# Side-chain swaps in a minibinder against an archaeal Roadblock/LAMTOR2 protein

The target was a Roadblock/LAMTOR2 domain-containing protein from Archaea, possibly a single domain of it. The site comprised an exposed β-strand together with the neighboring loops and helical surface.

Target sequence: MSQSVLDGLCSARQDVVGVALLGADGLPLASSGPRASEARHAAAEAMNMLEPGHRMTLEAEQGWAIAERFEGGQLLLALTEASPNLGGLLAEVRRCCERLAR

Starting minibinder, 84 residues: SLVLDIVFPFRLDGERHVVPIEADPADGSVRRRVRVDDRTIELSATWTIDARGNLDITQRSRTVTGTAPVQRDPRSSARLRPAQ

Modelled complex:
């Protein structure tokens, strides 16, 4: 289920180039996209920096990172190329997180 | 009272930079300019805090002077803490 949710995000969004889900213990549970390895590494670093229940979007000129740390401690991180439609992207990521938090 | 500790990571010419900023959570936004060599980089953030105390923050970085674009670095953090 987790893998298919991540695969769906990448297939629905051309601008999403990597996504990773980590368990509360920091071990990777699923990842998807051509830059899945980069997403896994970024998620591992974000795990130490983002409190459960919090969300963070990082916008830079050359690309974006979107992270959500679930209340249960799991973390989803998505990497995008530059200049995506942020509002739609955040809604898709949020929807994925809601499915995964169940 | 609470303080919002924000750490802005970014890459410039492949090199990682990290800038810590303290903000008043009630402001909902912060903006600062920093110099890296001969370039000025603008760092900004906007956020909301829900009734449960959960933070939703967007951090932005861009080049103000100079031609090299700022690249993302996902090692960002933001944390609410007591002021003491």

All structures, and all judgments of whether a swap strengthened, weakened or maintained binding, were computed rather than measured.

In the starting model, the binder's fifth strand paired with the target strand through backbone hydrogen bonds to Arg55, Thr57 and Glu59. The following binder loop ran past target Glu61 and Gln62 toward the helix bearing Glu45, and the sixth strand reached target Met49. Each variant was made from the best design at that point, called the parent, and compared with it.

## Variant 1: L55Y

L55Y was predicted to be damaging. Binder Leu55, in the fifth strand, rested against target His54 and shared a backbone hydrogen bond with target Arg55. Tyrosine kept both interactions, so the contacts did not explain the decline. The starting design remained the parent.

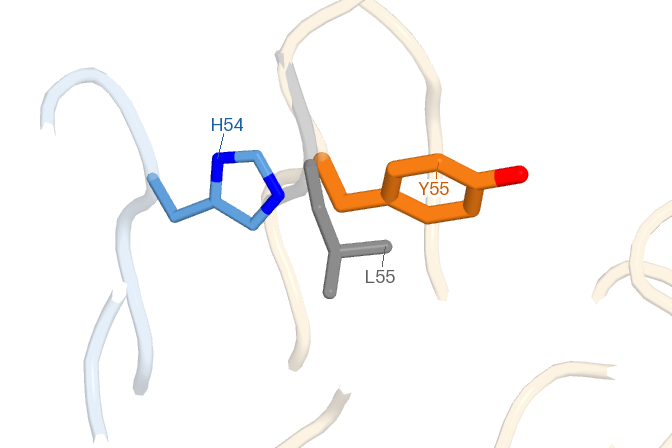
L55Y beside target His54, with the old side chain in gray, the new one in orange and target residues in blue. Dashes in these pictures mark polar contacts in a single prediction; the description keeps to bonds found in a majority of the models.

## Variant 2: S77F

S77F was predicted to be tolerated, performing about as well as the parent. Serine and phenylalanine at this sixth-strand position both lay against target Met49. An aromatic ring can be a good partner for methionine, but here it brought no evident benefit and was not retained.

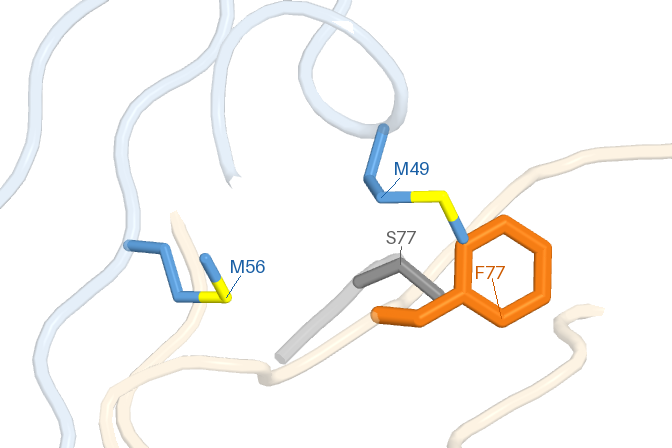
S77F with target Met49 and Met56.

## Variant 3: R62H + R72N + R79M

R62H + R72N + R79M was computed to be strongly unfavorable. In the parent, binder Arg62 touched target Glu61, while binder Arg72 and Arg79 formed salt bridges with target Glu38 and Glu51, respectively. The variant could not be placed reliably on the target and was dropped. Removing so much positive charge from an acidic site was a plausible cause, though no single swap could be blamed.

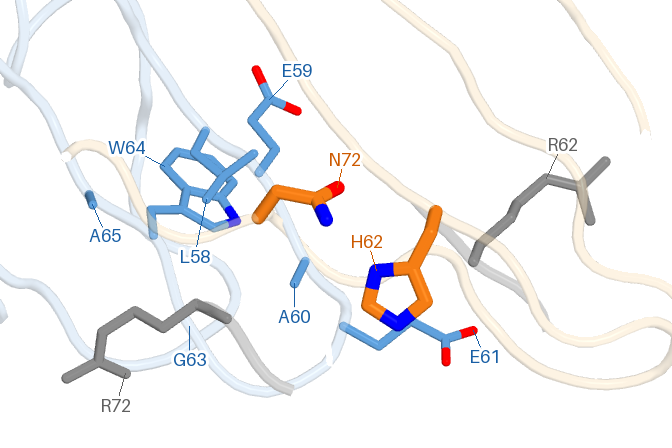
R72N and R62H laid onto the parent's pose, near target Glu59, Glu61 and Trp64.

## Variant 4: P20R

P20R was predicted to be advantageous. Neither residue at this second-strand position made steady contact with the target, so the interface offered no explanation. Proline lacks the backbone NH used in sheet hydrogen bonding, and replacing it may have helped the binder's own fold. This variant became the parent.

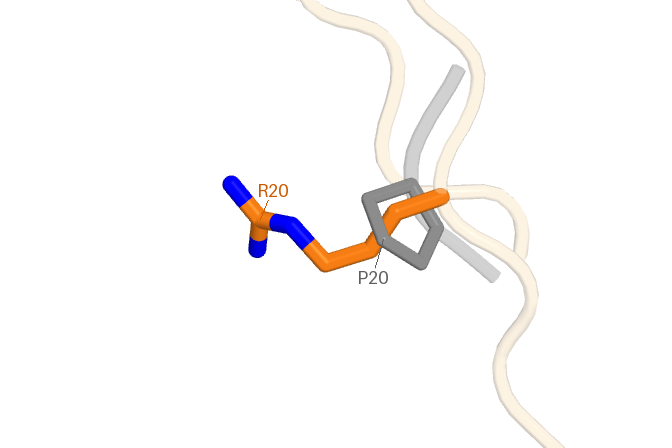
P20R, with no target residue near enough to be drawn.

## Variant 5: S61Y

S61Y was computed to be neutral. Binder Tyr61 preserved the serine's backbone hydrogen bond with target Glu59. Elsewhere, gains such as binder Ser76 meeting target Leu58 may have been offset by losses, including backbone pairing between binder Val70 and target Glu61 and Gln62. The parent was unchanged.

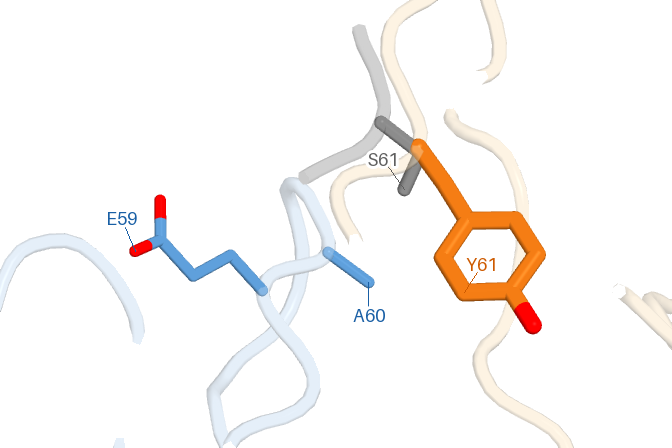
S61Y next to target Glu59 and Ala60.

## Variant 6: R72F

R72F was computed to be unfavorable. Although close to the like-charged target Arg35, Arg72 in the binder loop had formed a salt bridge with target Glu38 and lain along Gly63, Trp64 and Leu79. Phenylalanine instead met target Leu58 and Ala60, with a backbone hydrogen bond to Gln62. Binder Val70 also lost its backbone pairing with target Glu61. The new nonpolar contacts apparently did not compensate in this parent, and arginine stayed.

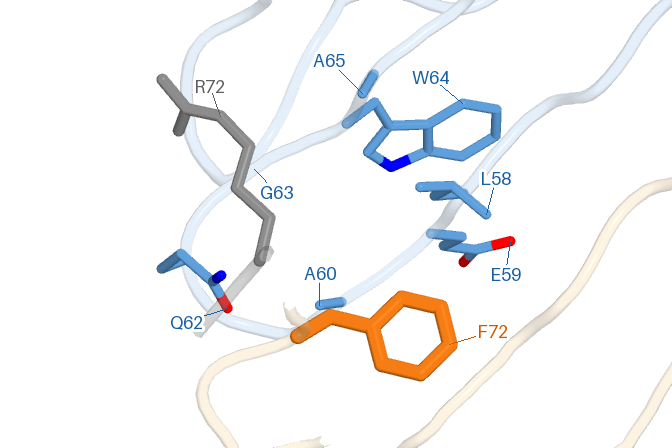
R72F among target Leu58, Ala60, Gln62 and Trp64.

## Variant 7: I57H + A78F

I57H + A78F was predicted to be severely damaging. Binder Ile57 had paired its backbone with target Arg55 and Thr57 and set its side chain against Met56, while binder Ala78 only grazed target Met49 and Met56. No dependable binding mode emerged, and the pair was discarded. Either a polar histidine on this greasy patch or crowding by phenylalanine could have been responsible.

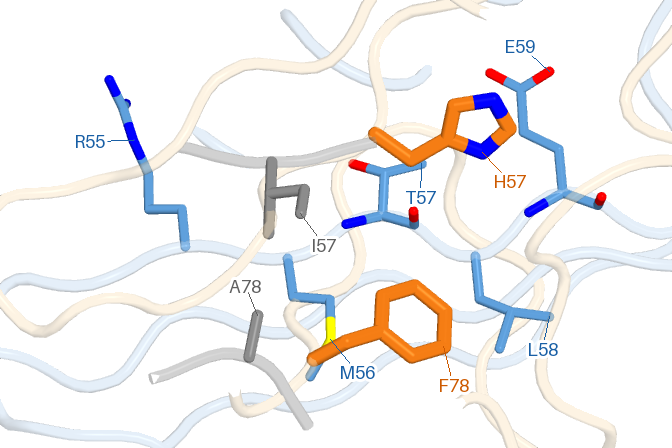
I57H + A78F superimposed on the parent's pose, along target Arg55 to Glu59.

## Variant 8: P9S + Q59N + R62L

The combination P9S + Q59N + R62L was computed to be highly unfavorable. Binder Pro9 had contacted target Leu58, binder Gln59 had paired with target Thr57 and Glu59, and binder Arg62 had leaned on target Glu61. The variant's placement was uncertain, and it was not kept. Asparagine's low preference for strands may have weakened the pairing, but the swaps' effects could not be separated.

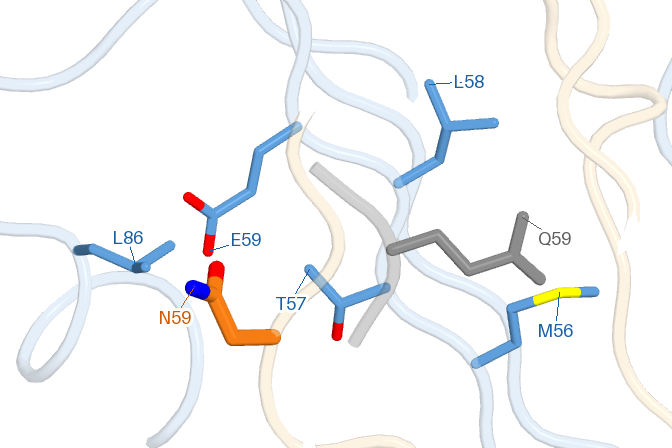
Q59N laid onto the parent's pose, with target Met56, Thr57, Leu58 and Glu59.

## Variant 9: S61Y + A68G

Together, S61Y + A68G were computed to be favorable. Binder Tyr61 kept the backbone bond to target Glu59 and now also covered Leu58 and Ala60. Binder position 68 only brushed target Glu61, before and after. Since S61Y alone had been neutral in the same parent, the glycine mattered, perhaps by letting the loop adjust around the ring, although it was never tested alone. Both swaps were carried forward.

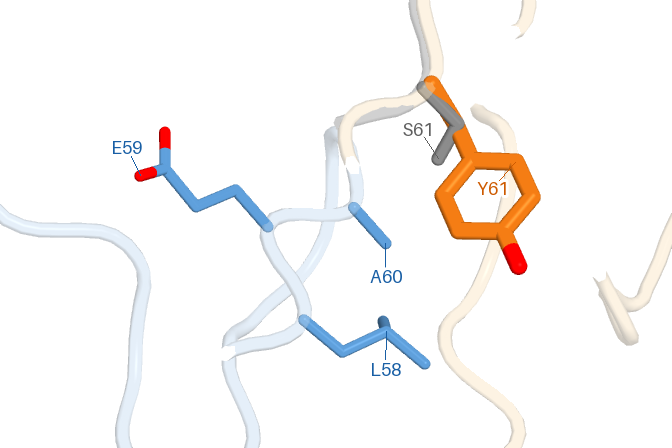
S61Y with target Leu58, Glu59 and Ala60.

## Variant 10: N54R

N54R was predicted to be damaging. Early in the fifth strand, binder Asn54 had touched target Gly53 and His54 and hydrogen-bonded to Glu71. Arginine turned that bond into a salt bridge but lost the His54 contact, and farther away binder Tyr61 parted from target Ala60. The added charge pair seemingly did not outweigh such losses here, so the parent stood.

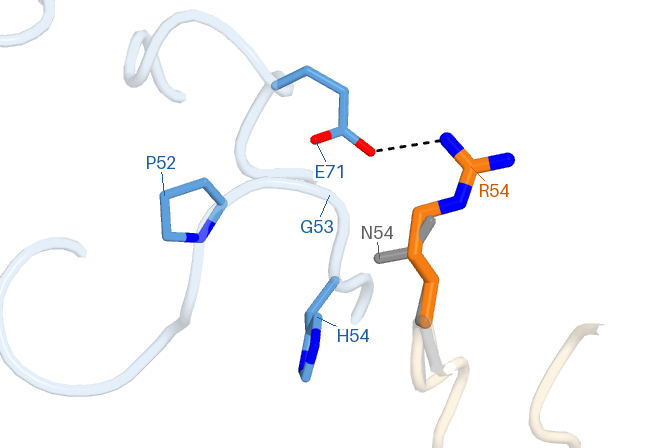
N54R near target Gly53, His54 and Glu71.

## Variant 11: D56W + R72L

D56W + R72L was computed to be strongly unfavorable. Binder Asp56 had formed salt bridges with target Arg55 and Arg94, as binder Arg72 had with target Glu38. Neither hydrophobic replacement could supply these pairings, which may be why the modelled complex became unreliable. Neither swap was adopted.

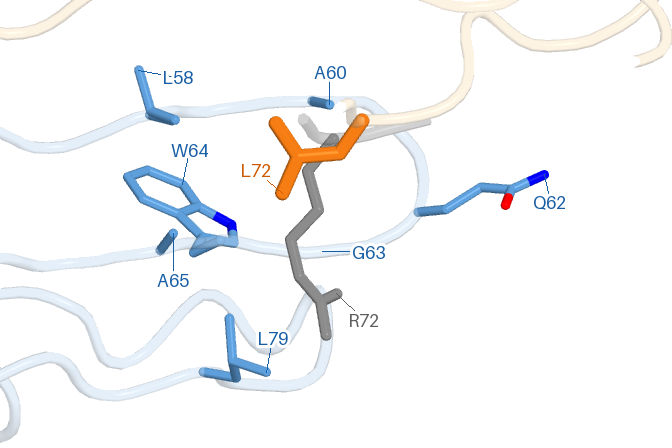
R72L with target Leu58, Ala60, Trp64 and Leu79.

## Variant 12: R72E

R72E was predicted to be severely damaging. The swap reversed the charge of the binder side chain that had paired with target Glu38, and no well-defined pose remained. Repulsion from that glutamate, or the cost of placing a carboxylate against target Trp64 and Leu79, could account for this. The variant was set aside.

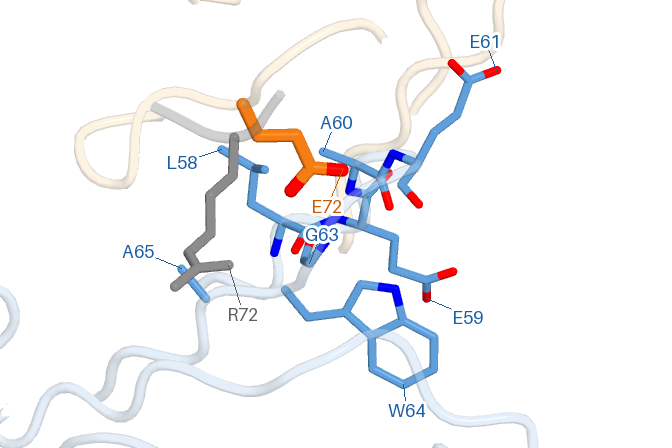
R72E overlaid on the parent's pose, near target Glu59, Glu61 and Trp64.

## Variant 13: D56K + P69D + S77T

D56K + P69D + S77T was computed to be very unfavorable. In the parent, binder Asp56 faced target Arg55 and Arg94, binder Pro69 touched target Gln62, and binder Ser77 met target Met49. The variant had no trustworthy placement and was rejected. Lysine facing the arginines was a likely liability, though the other swaps may have contributed.

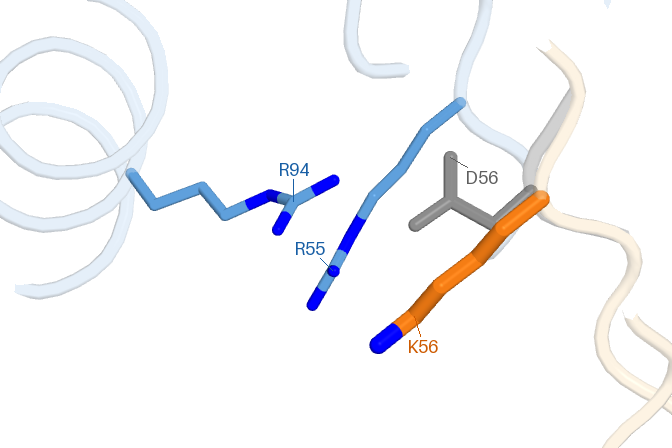
D56K laid onto the parent's pose, beside target Arg55 and Arg94.

## Variant 14: Q71F

Q71F was predicted to be highly damaging. Gln71 in the binder loop had lain against target Gln62 and hydrogen-bonded to it. With phenylalanine, whose ring lacks the amide's hydrogen-bonding groups, the binder's position became uncertain. This suggested that the loop depended on a polar residue here, and glutamine was kept.

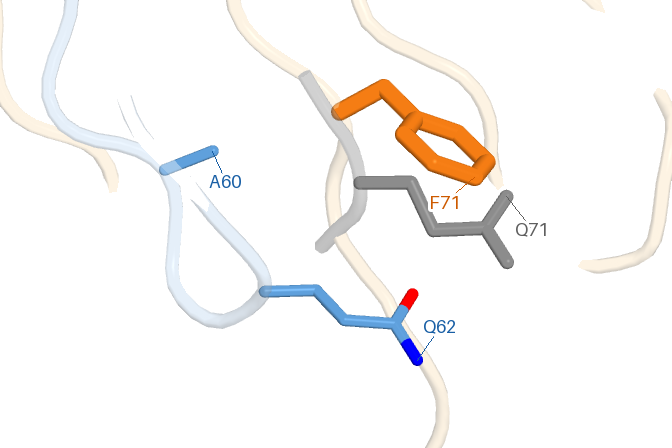
Q71F beside target Ala60 and Gln62.

## Variant 15: P9N

P9N was predicted to be advantageous. Pro9, in the binder's first strand, had only marginal contact with target Leu58, and asparagine had no steady target partner. Elsewhere, binder Gln59 gained contact with target Leu58 and binder Pro74 with target Glu45, while binder Arg72 left target Leu79. The benefit was probably indirect, perhaps through a resettling of the binder's sheet. The swap was carried forward.

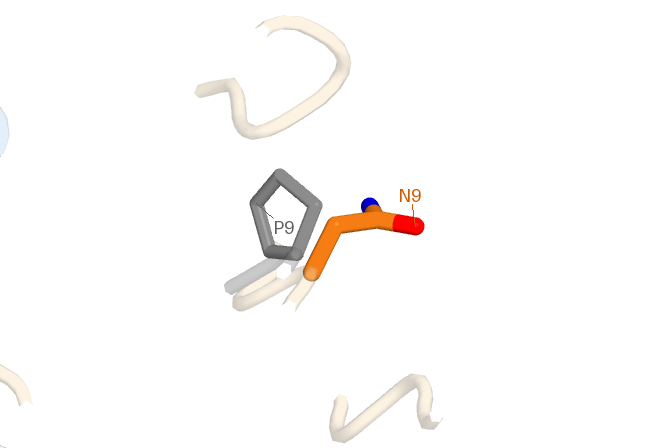
P9N, with no target residue close enough to show.

## Variant 16: I21V + N54R + R72P

I21V + N54R + R72P was computed to be favorable. Binder position 21 had no steady target contact as either residue. Binder Arg54 formed a salt bridge with target Glu71, this time keeping both Gly53 and His54 contacts.

In this parent, binder Arg72 no longer paired with target Glu38 but still sat near Arg35. Proline removed that like-charge approach while maintaining contact with target Leu58 and Ala60, so the arginine may have become dispensable. No swap could be credited individually, and N54R alone had been unfavorable earlier. All three entered the parent.

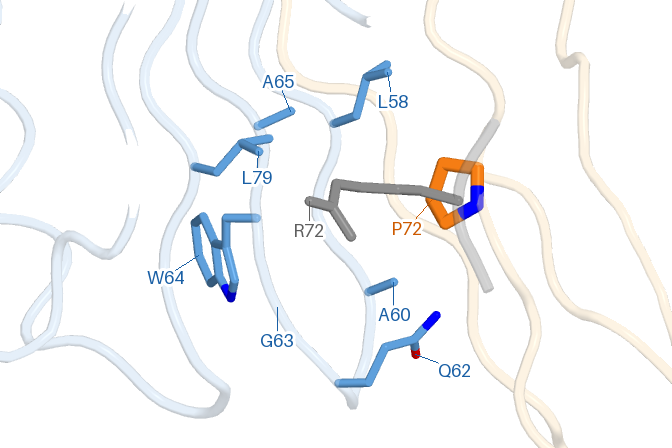
R72P among target Leu58, Ala60, Gln62 and Trp64.

## Variant 17: R75P

R75P was predicted to be severely damaging. Both residues at this binder loop position touched target Glu45, and a like-charge approach between binder Asp73 and that glutamate even disappeared, so the contacts did not explain the result. Proline may have strained the loop or removed useful positive charge. It was not retained.

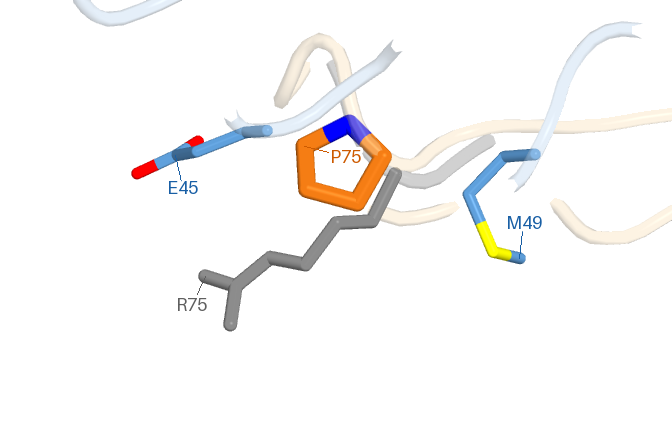
R75P beside target Glu45 and Met49.

## The resulting design

The best design was variant 16, carrying P9N + P20R + I21V + N54R + S61Y + A68G + R72P. It was computed to be far more favorable than the start, with a confidently modelled interface.

Final sequence: SLVLDIVFNFRLDGERHVVRVEADPADGSVRRRVRVDDRTIELSATWTIDARGRLDITQRYRTVTGTGPVQPDPRSSARLRPAQ

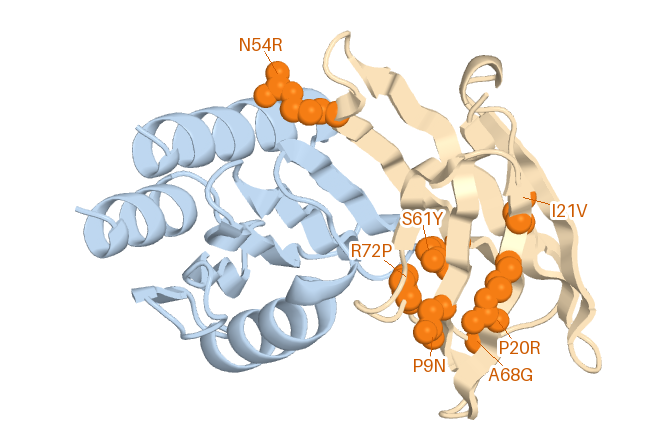
The whole final complex, with the target in pale blue, the binder in pale orange and side chains that differ from the start as orange spheres.

## What this target wants from a binder

The predictions favored a binder strand whose backbone, at positions 55, 57, 59 and 61, paired with target Arg55, Thr57 and Glu59. Leucine suited position 55 better than tyrosine, and binder Ile57 and Gln59 covered the nonpolar target Met56 and Leu58. Complementary charges flanked this core: binder Arg54 with target Glu71, Asp56 with target Arg55, Arg60 with target Glu59, and Arg79 with target Glu51.

In the binder loop, they favored polar Gln71 and kept Arg75 beside target Glu45. Binder Tyr61, Gly68, Arg54 and Pro72 were gained only in combinations and may depend on that context. Replacing the strand prolines at binder positions 9 and 20 helped without adding direct contacts there, while position 77 accepted either serine or phenylalanine.

The single swaps to avoid, by prediction, were tyrosine at 55, phenylalanine at 71 or 72, glutamate at 72 and proline at 75. Combinations that replaced binder Asp56, Ile57 or Gln59, or removed several interface arginines at once, were also strongly disfavored.